Biochemist: This site mixes acidic side chains, greasy patches and a stretch of β-strand. How does a binder cover the hydrophobic parts without stranding charges and backbone groups away from water? The target is a Bhargavaea protein containing a regulator of ribonuclease activity B domain, and the binder is a nanobody, numbered sequentially.

Target: MFPNDDDGLVLQMLKDEGIDFSIPQPLDFAISCPDKRSAKKILKALKREGFTAEIEEDEGEWSCYAFVVTHLDYDTIVEIQERLHQLATPFDGQSDGWGVMVVPED

Starting nanobody: QVQLVQSGGGLVQAGGSLRLSCAASVRRFLIHTMGWYRQAPGKQRELVADITYNGNTNYADSGKGRFTISRDNAKNTVYLQMNRLKPEDTAVYYCHATFFSPRLASAWGQGTQVTVSS

Co-folded model of the target and the binder:
């Protein structure tokens, strides 16, 4: 039973669809960025903190993504989002959700 | 951002068949639901069929028994096999994908015209 918030709803949907919670999953955490300059500064801050990260532009919208392999655990996911938000806010970014990545087995 | 690349469609005579394909060309997040909607001129966009990550399908009555949706999770690709096509199936068909995260906006394909002549 997951908390009744956005993160809890995502976890419940993943469980209902049969995703394996007993093993680490490749998670991608999004940070919305107001522009490229902000995204680059956030990327640098994330990498300095030890995150694997990249920036992405789509139709003028800039994002930074942090990649984390970890278990689908509510407290862990909330803590990661809080840390990413702390790293992003000095550069006008904000934590903007997460999801399980598709990782090819080959 | 996820981009949905549609293929298939075109002109076919009544009674014929078409197969629509839609692939996520940039795949970052696991996709919860993939499917198709269609829109005929002057009408609202309506669900045709969708399929969840776990393979559960949902069909609108208009295509039930004639249309088959399937999904390849390794390729993040969804297929719609349309058989025994009728002139009433003429529409622009749009691929649609939703994610497990409600904060991620759903994605739409650009649309493909399907025209069924009598």
């Amino acid at each position: 039973m997951f908390p009744n918030d956005d993160d809890g709803l995502v976890l419940q949907m993943l469980k209902d669809e049969g995703i394996d919670f007993s093993i680490p999953q490749p998670l991608d955490f999004a940070i919305s960025c107001p522009d490229k300059r902000s995204a680059k500064k956030i990327l640098k801050a994330l990498k300095r903190e030890g995150f694997t990260a990249e920036i992405e532009e789509d139709e003028g919208e800039w994002s930074c993504y942090a990649f984390v392999v970890t278990h689908l655990d509510y407290d862990t996911i909330v803590e990661i989002q809080e840390r990413l938000h702390q790293l992003a806010t000095p550069f006008d970014g904000q934590s903007d959700g997460w999801g399980v990545m598709v990782v090819p087995e080959d | 951002q996820v981009q949905l690349v549609q293929s298939g469609g075109g002109l076919v005579q009544a009674g014929g068949s078409l197969r629509l394909s839609c692939a996520a060309s940039v795949r970052r997040f696991l996709i919860h639901t993939m499917g198709w909607y269609r829109q005929a001129p002057g009408k609202q966009r309506e669900l045709v069929a969708d399929i969840t990550y776990n393979g559960n399908t949902n069909y609108a009555d208009s295509g039930k028994g004639r249309f088959t949706i399937s999904r390849d999770n390794a390729k993040n690709t969804v297929y719609l096999q349309m058989n025994r096509l009728k002139p009433e199936d003429t529409a622009v068909y749009y691929c649609h994908a939703t994610f497990f995260s409600p904060r991620l906006a759903s994605a739409w394909g650009q649309g493909t015209q399907v025209t069924v002549s009598s």

Structural biologist: Every structure and binding outcome here is computed, not measured. Each mutant is compared with the working design, the best so far.

Biochemist: Binder R103, in CDR3, rests against target D96. Is R103S worth pursuing?

Structural biologist: Not for binding, which is predicted to be unchanged. Serine still touches D96 and hydrogen-bonds to its backbone, perhaps compensating for the shorter reach.

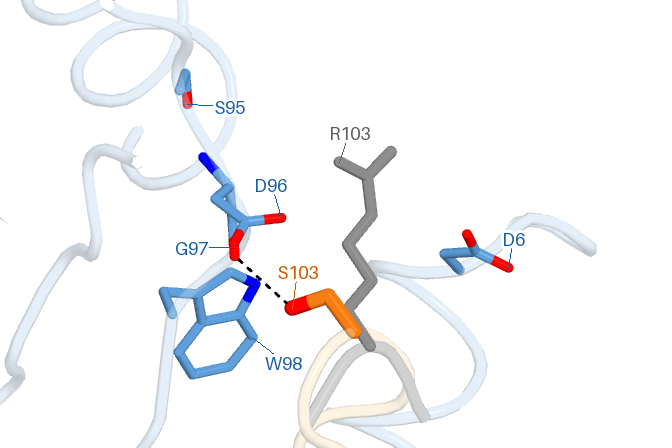
R103S near target D96 and G97, with the old side chain gray, the new one orange and target residues blue. These views use one predicted model apiece and draw its polar contacts as dashes; the text follows the consensus of the predictions, so the two can differ.

Biochemist: Binder L30, in CDR1, contacts target I19, V100 and V102, and pairs backbones with V100. Would L30F lose grip?

Structural biologist: Yes, its predicted grip loosens. No reliable pose emerges, though the ring may be too bulky here.

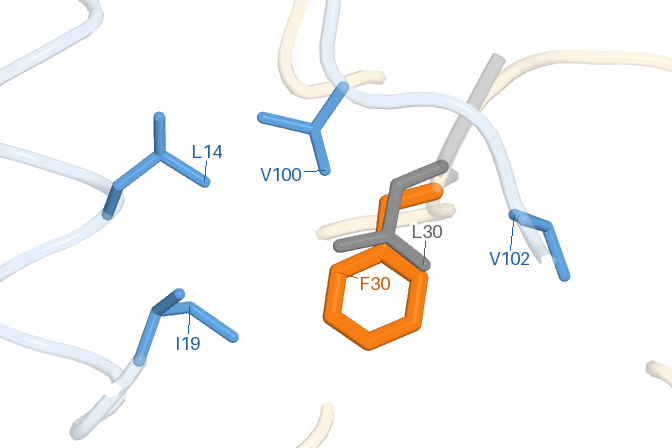
L30F among target L14, I19, V100 and V102.

Biochemist: Binder R28 forms salt bridges with target D28, E54 and E56, while binder F100 lies on the target helix at M13, L14 and E17. Is R28Y+F100V an upgrade?

Structural biologist: No, a large predicted downgrade, without a trustworthy pose. Lost charge, lost hydrophobic surface or both could be responsible.

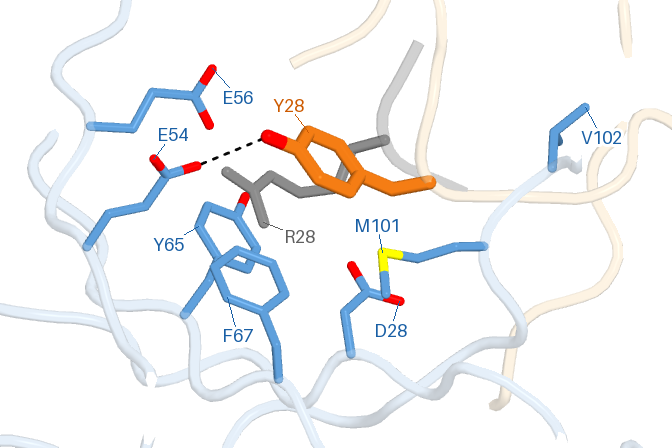
R28Y near target D28, E54, E56 and Y65.

Biochemist: Binder Y53, in CDR2, touches target E17 and I19, and its backbone hydrogen-bonds to E17. Is Y53R harmful or helpful?

Structural biologist: Neither; it is predicted to be roughly neutral. The ring's packing goes but the backbone bond survives, suggesting the ring is replaceable.

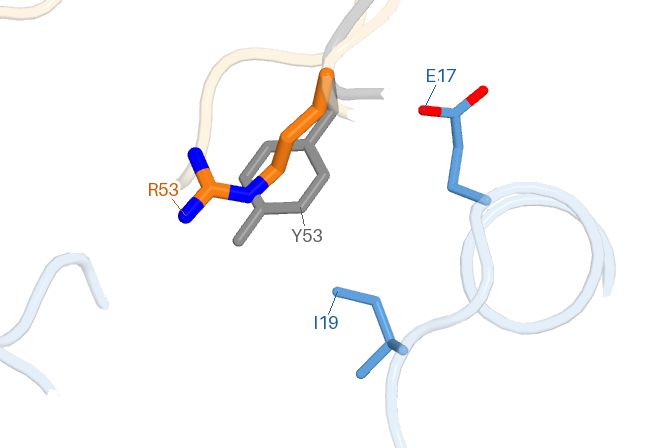
Y53R beside target E17 and I19.

Biochemist: Binder N54 also touches target E17 and bonds to it through the backbone. Does N54H merit pursuing?

Structural biologist: No, it is predicted to bind worse. The pose is too uncertain to show why.

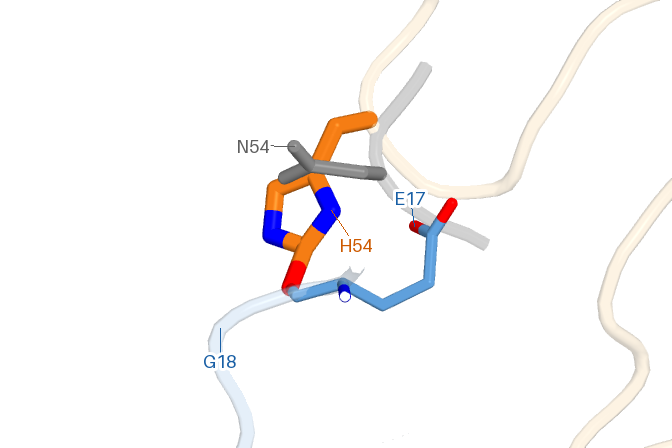
N54H near target E17 and G18.

Biochemist: Would N54Y, at that same contact with target E17, lose grip?

Structural biologist: Yes, the modelled grip loosens, again with no dependable pose. Both rings fare worse, so this turn may prefer a compact residue.

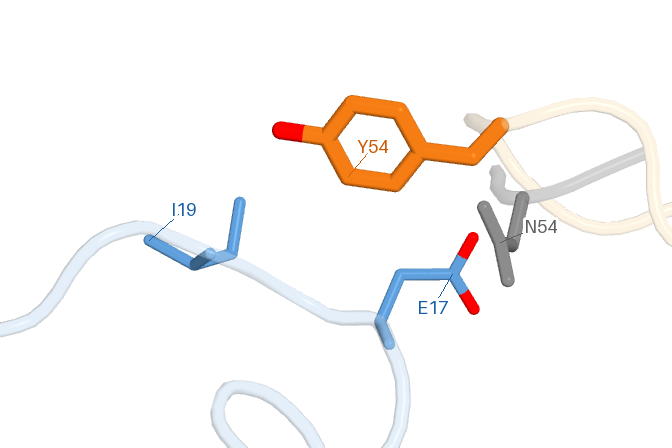
N54Y near target E17 and I19.

Biochemist: Binder F29 lies against target D28, Y65, W98 and G99, and binder F100 against the helix. Is F29S+F100W an upgrade?

Structural biologist: No, a predicted downgrade. One ring vanishes and another grows, and with no credible pose I cannot apportion blame.

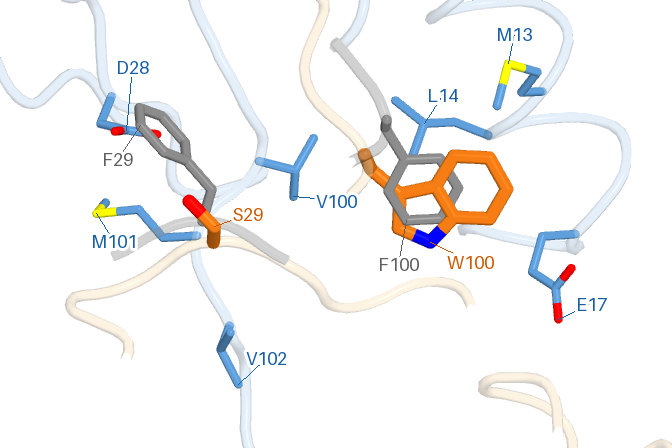
F29S+F100W near target M13, L14, E17, D28 and V100.

Biochemist: Does F29W alone, on that patch around target D28 and W98, harm or help?

Structural biologist: It helps greatly in the prediction and becomes the working design. Tryptophan keeps target D28, W98 and G99, trades Y65 for A30, and hydrogen-bonds to D28. A broad ring with an NH donor probably suits a hydrophobic patch bordered by an acid.

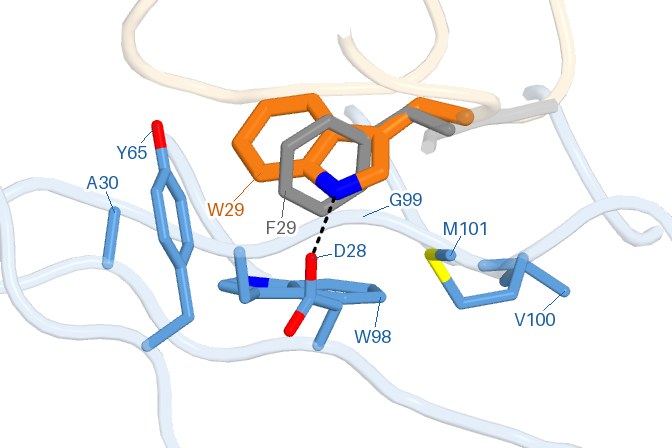
F29W among target D28, A30, Y65, W98 and G99.

Biochemist: Binder L30 now also touches target M101, and binder R103 forms a salt bridge with target D96. Is L30G+R103M worth pursuing?

Structural biologist: No, predicted binding is far worse. Glycine keeps the backbone bond to target V100 but none of the packing, while methionine touches target D96 and G97 without a salt bridge. Since R103S was tolerated, I suspect the missing leucine, but the mutations are not separated.

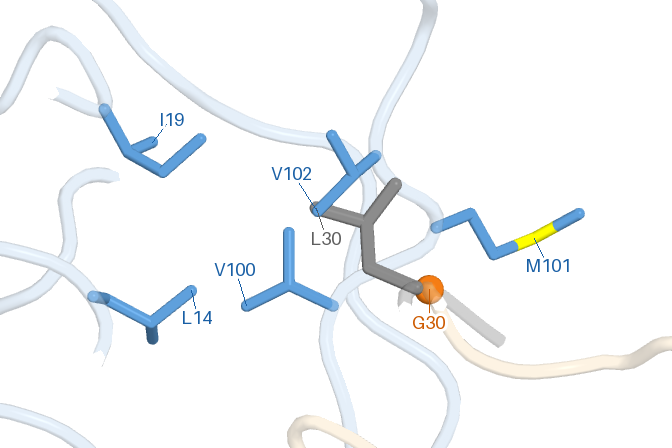
L30G near target I19, V100, M101 and V102.

Biochemist: Binder F100 still covers target M13, L14 and E17. Would F100L loosen the grip?

Structural biologist: Yes, sharply, in the prediction. Leucine reaches M13 and L14 but not E17, and binder T52 loses its hydrogen bond to E17. Phenylalanine's flat face probably fits this helix better.

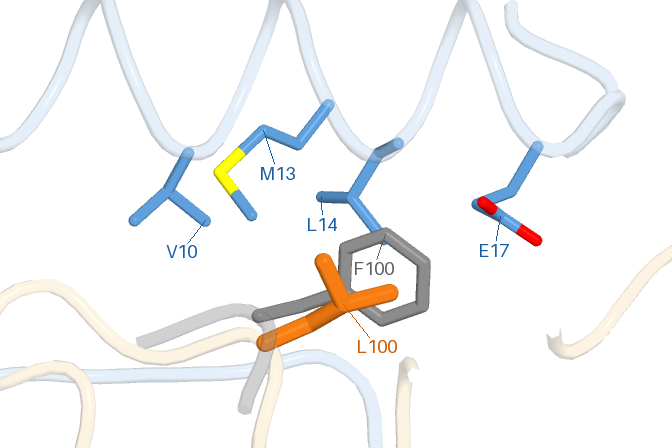
F100L against target V10, M13, L14 and E17.

Biochemist: In this model, binder R27 pairs with target D28, E54 and E56, and binder H32 hydrogen-bonds to target E17. Is R27N+H32N an upgrade?

Structural biologist: No, a predicted sideways move. N27 only grazes target V102, and N32 target M13 and E17. The neighboring binder R28 moves onto target Y65 and may partly stand in, but the contacts don't fully explain the tolerance.

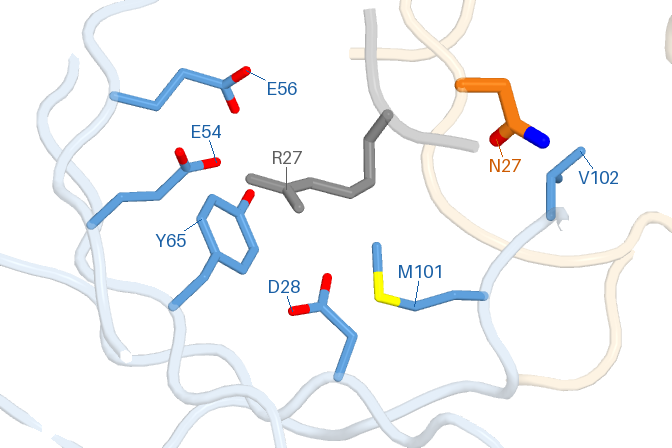
R27N near target D28, E54, E56 and V102.

Biochemist: Binder L30 sits between target I19 and the V100–V102 stretch. With W29 alongside, is L30F harmful or helpful?

Structural biologist: Very harmful, by prediction, and no convincing pose appears. The new neighbor apparently makes no room for a ring.

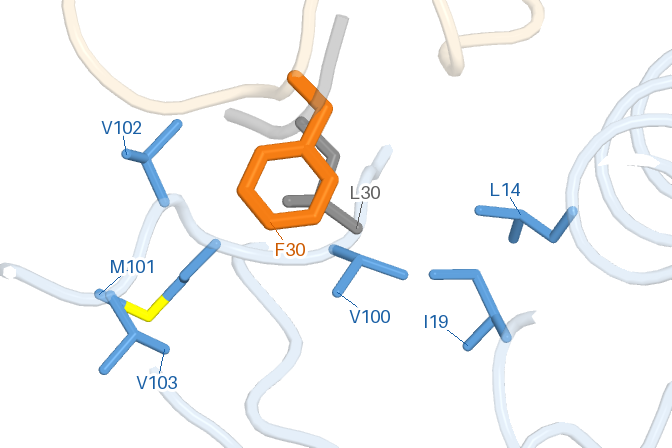
L30F near target I19, V100, M101 and V102.

Biochemist: Binder T52 hydrogen-bonds to target E17, and binder S101 brushes target V10 and W98. Is T52S+S101T worth pursuing?

Structural biologist: Not for binding; the prediction is about the same. S52 keeps the hydrogen bond, and T101 adds only a faint touch on target G99. Both retain a hydroxyl, which may be why little changes.

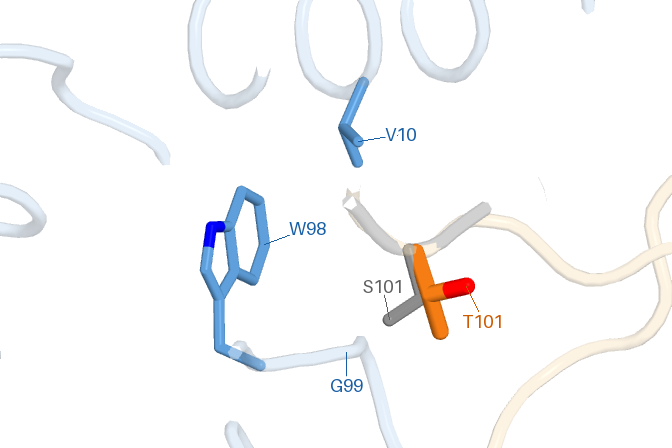
S101T near target V10, W98 and G99.

Biochemist: Binder P102 rests on target D6 and V10. Would P102S lose grip?

Structural biologist: No, its predicted grip tightens, so it joins the working design. Serine gives up V10, keeps D6, and bonds to the backbone of target W98 through both its own backbone and its side chain. Proline has neither a backbone NH nor a hydroxyl, so serine probably lets CDR3 pair with the strand.

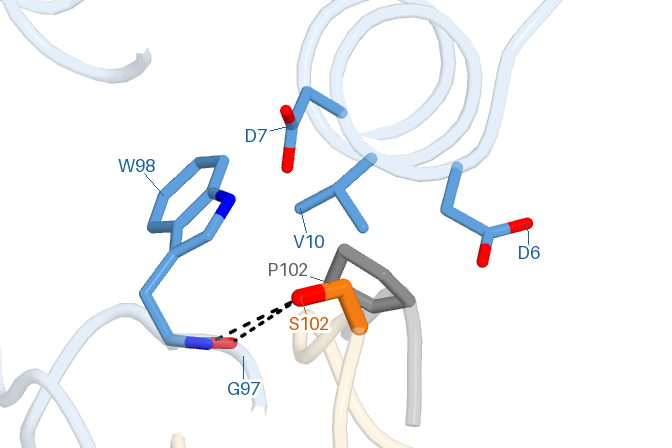
P102S near target D6, V10 and W98.

Biochemist: Binder L30 now rests on target V100, their backbones still bonded. Is L30F an upgrade in this setting?

Structural biologist: No, a large predicted downgrade. The backbone bond holds, but the ring contacts target V103 instead, and binder Y53 stops packing on target E17 and I19. That suggests a poor fit that also disturbs CDR2.

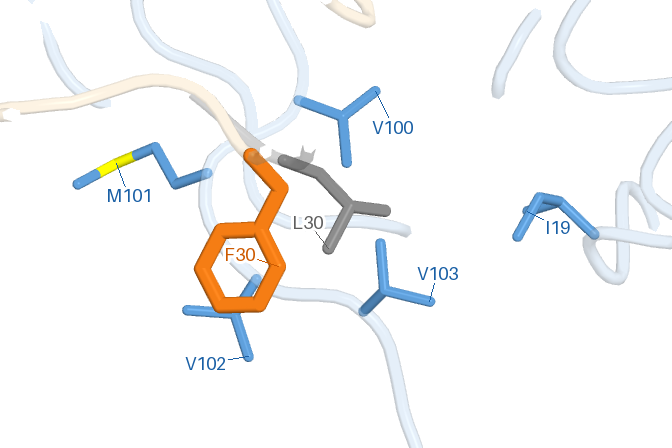
L30F near target I19, V100 and V103.

Biochemist: In the working design, binder Y53 retains its packing on target E17 and I19 and its backbone bond to E17. Does Y53S harm or help?

Structural biologist: It is predicted to harm. Serine hydrogen-bonds to E17, but the packing and backbone bond go, and binder T52 and N54 lose contacts with E17. Since arginine was tolerated earlier, a large side chain may help seat the loop.

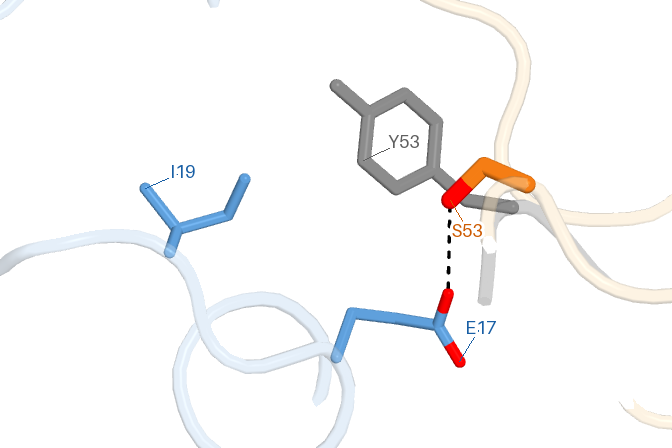
Y53S beside target E17 and I19.

Biochemist: Binder S101 now bonds to the backbone of target W98. Binder R103 touches target A30 and G97, hydrogen-bonds to S63 and Y65, and forms a salt bridge with D96. Is S101T+R103H worth pursuing?

Structural biologist: Yes, it is predicted to bind better, and both mutations are kept. T101 lies on target G99 and H103 on target G97, without the old polar bonds. Elsewhere, binder W29 regains its bond to target D28, L30 returns to target I19, and N54 bonds to the backbone of target D16. The interface may settle better overall, but neither mutation can be credited alone.

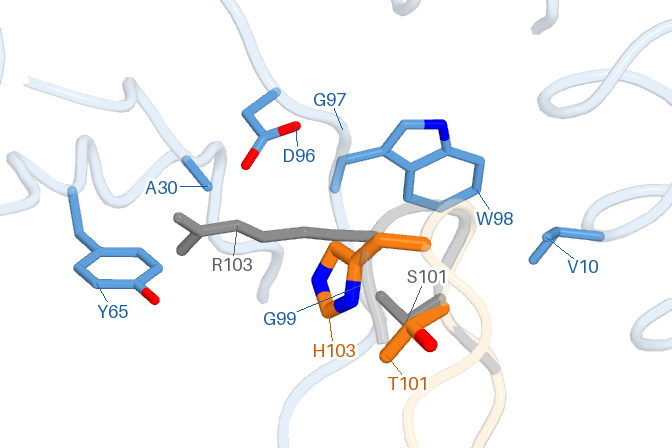
S101T+R103H near target D96, G97, W98 and G99.

Biochemist: Which design comes out best overall?

Structural biologist: The one carrying F29W+S101T+P102S+R103H. Its modelled interface is confident, and it is predicted to bind far better than the start.

Final nanobody: QVQLVQSGGGLVQAGGSLRLSCAASVRRWLIHTMGWYRQAPGKQRELVADITYNGNTNYADSGKGRFTISRDNAKNTVYLQMNRLKPEDTAVYYCHATFFTSHLASAWGQGTQVTVSS

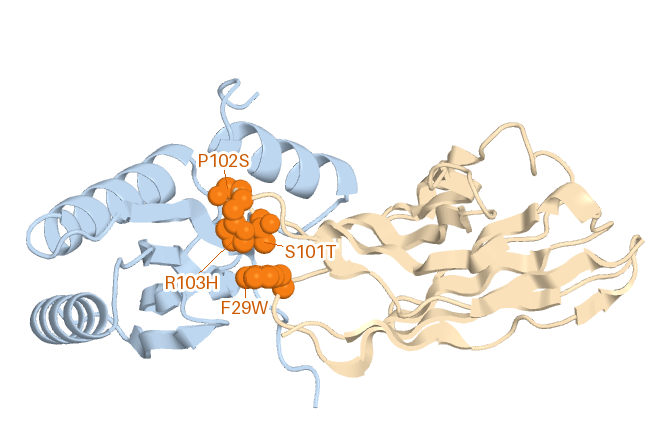
The final complex, with the target pale blue, the binder pale orange and side chains that differ from the start as orange spheres.

Biochemist: So what does this target want from a binder?

Structural biologist: The predictions favor well-fitted hydrophobic side chains combined with backbone pairing along target W98 to V102. On the binder, that means tryptophan at 29 beside target D28, leucine at 30 between target I19 and V100, phenylalanine at 100 on the helix, and serine at 102 bonding to the strand. Around target E17, they favor a hydroxyl at 52, a large residue at 53 and asparagine at 54. An arginine in CDR1 faces the acidic patch, though its contribution is never isolated, and 103 need not be arginine. They disfavor phenylalanine at 30, leucine at 100, serine at 53, rings at 54 and proline at 102.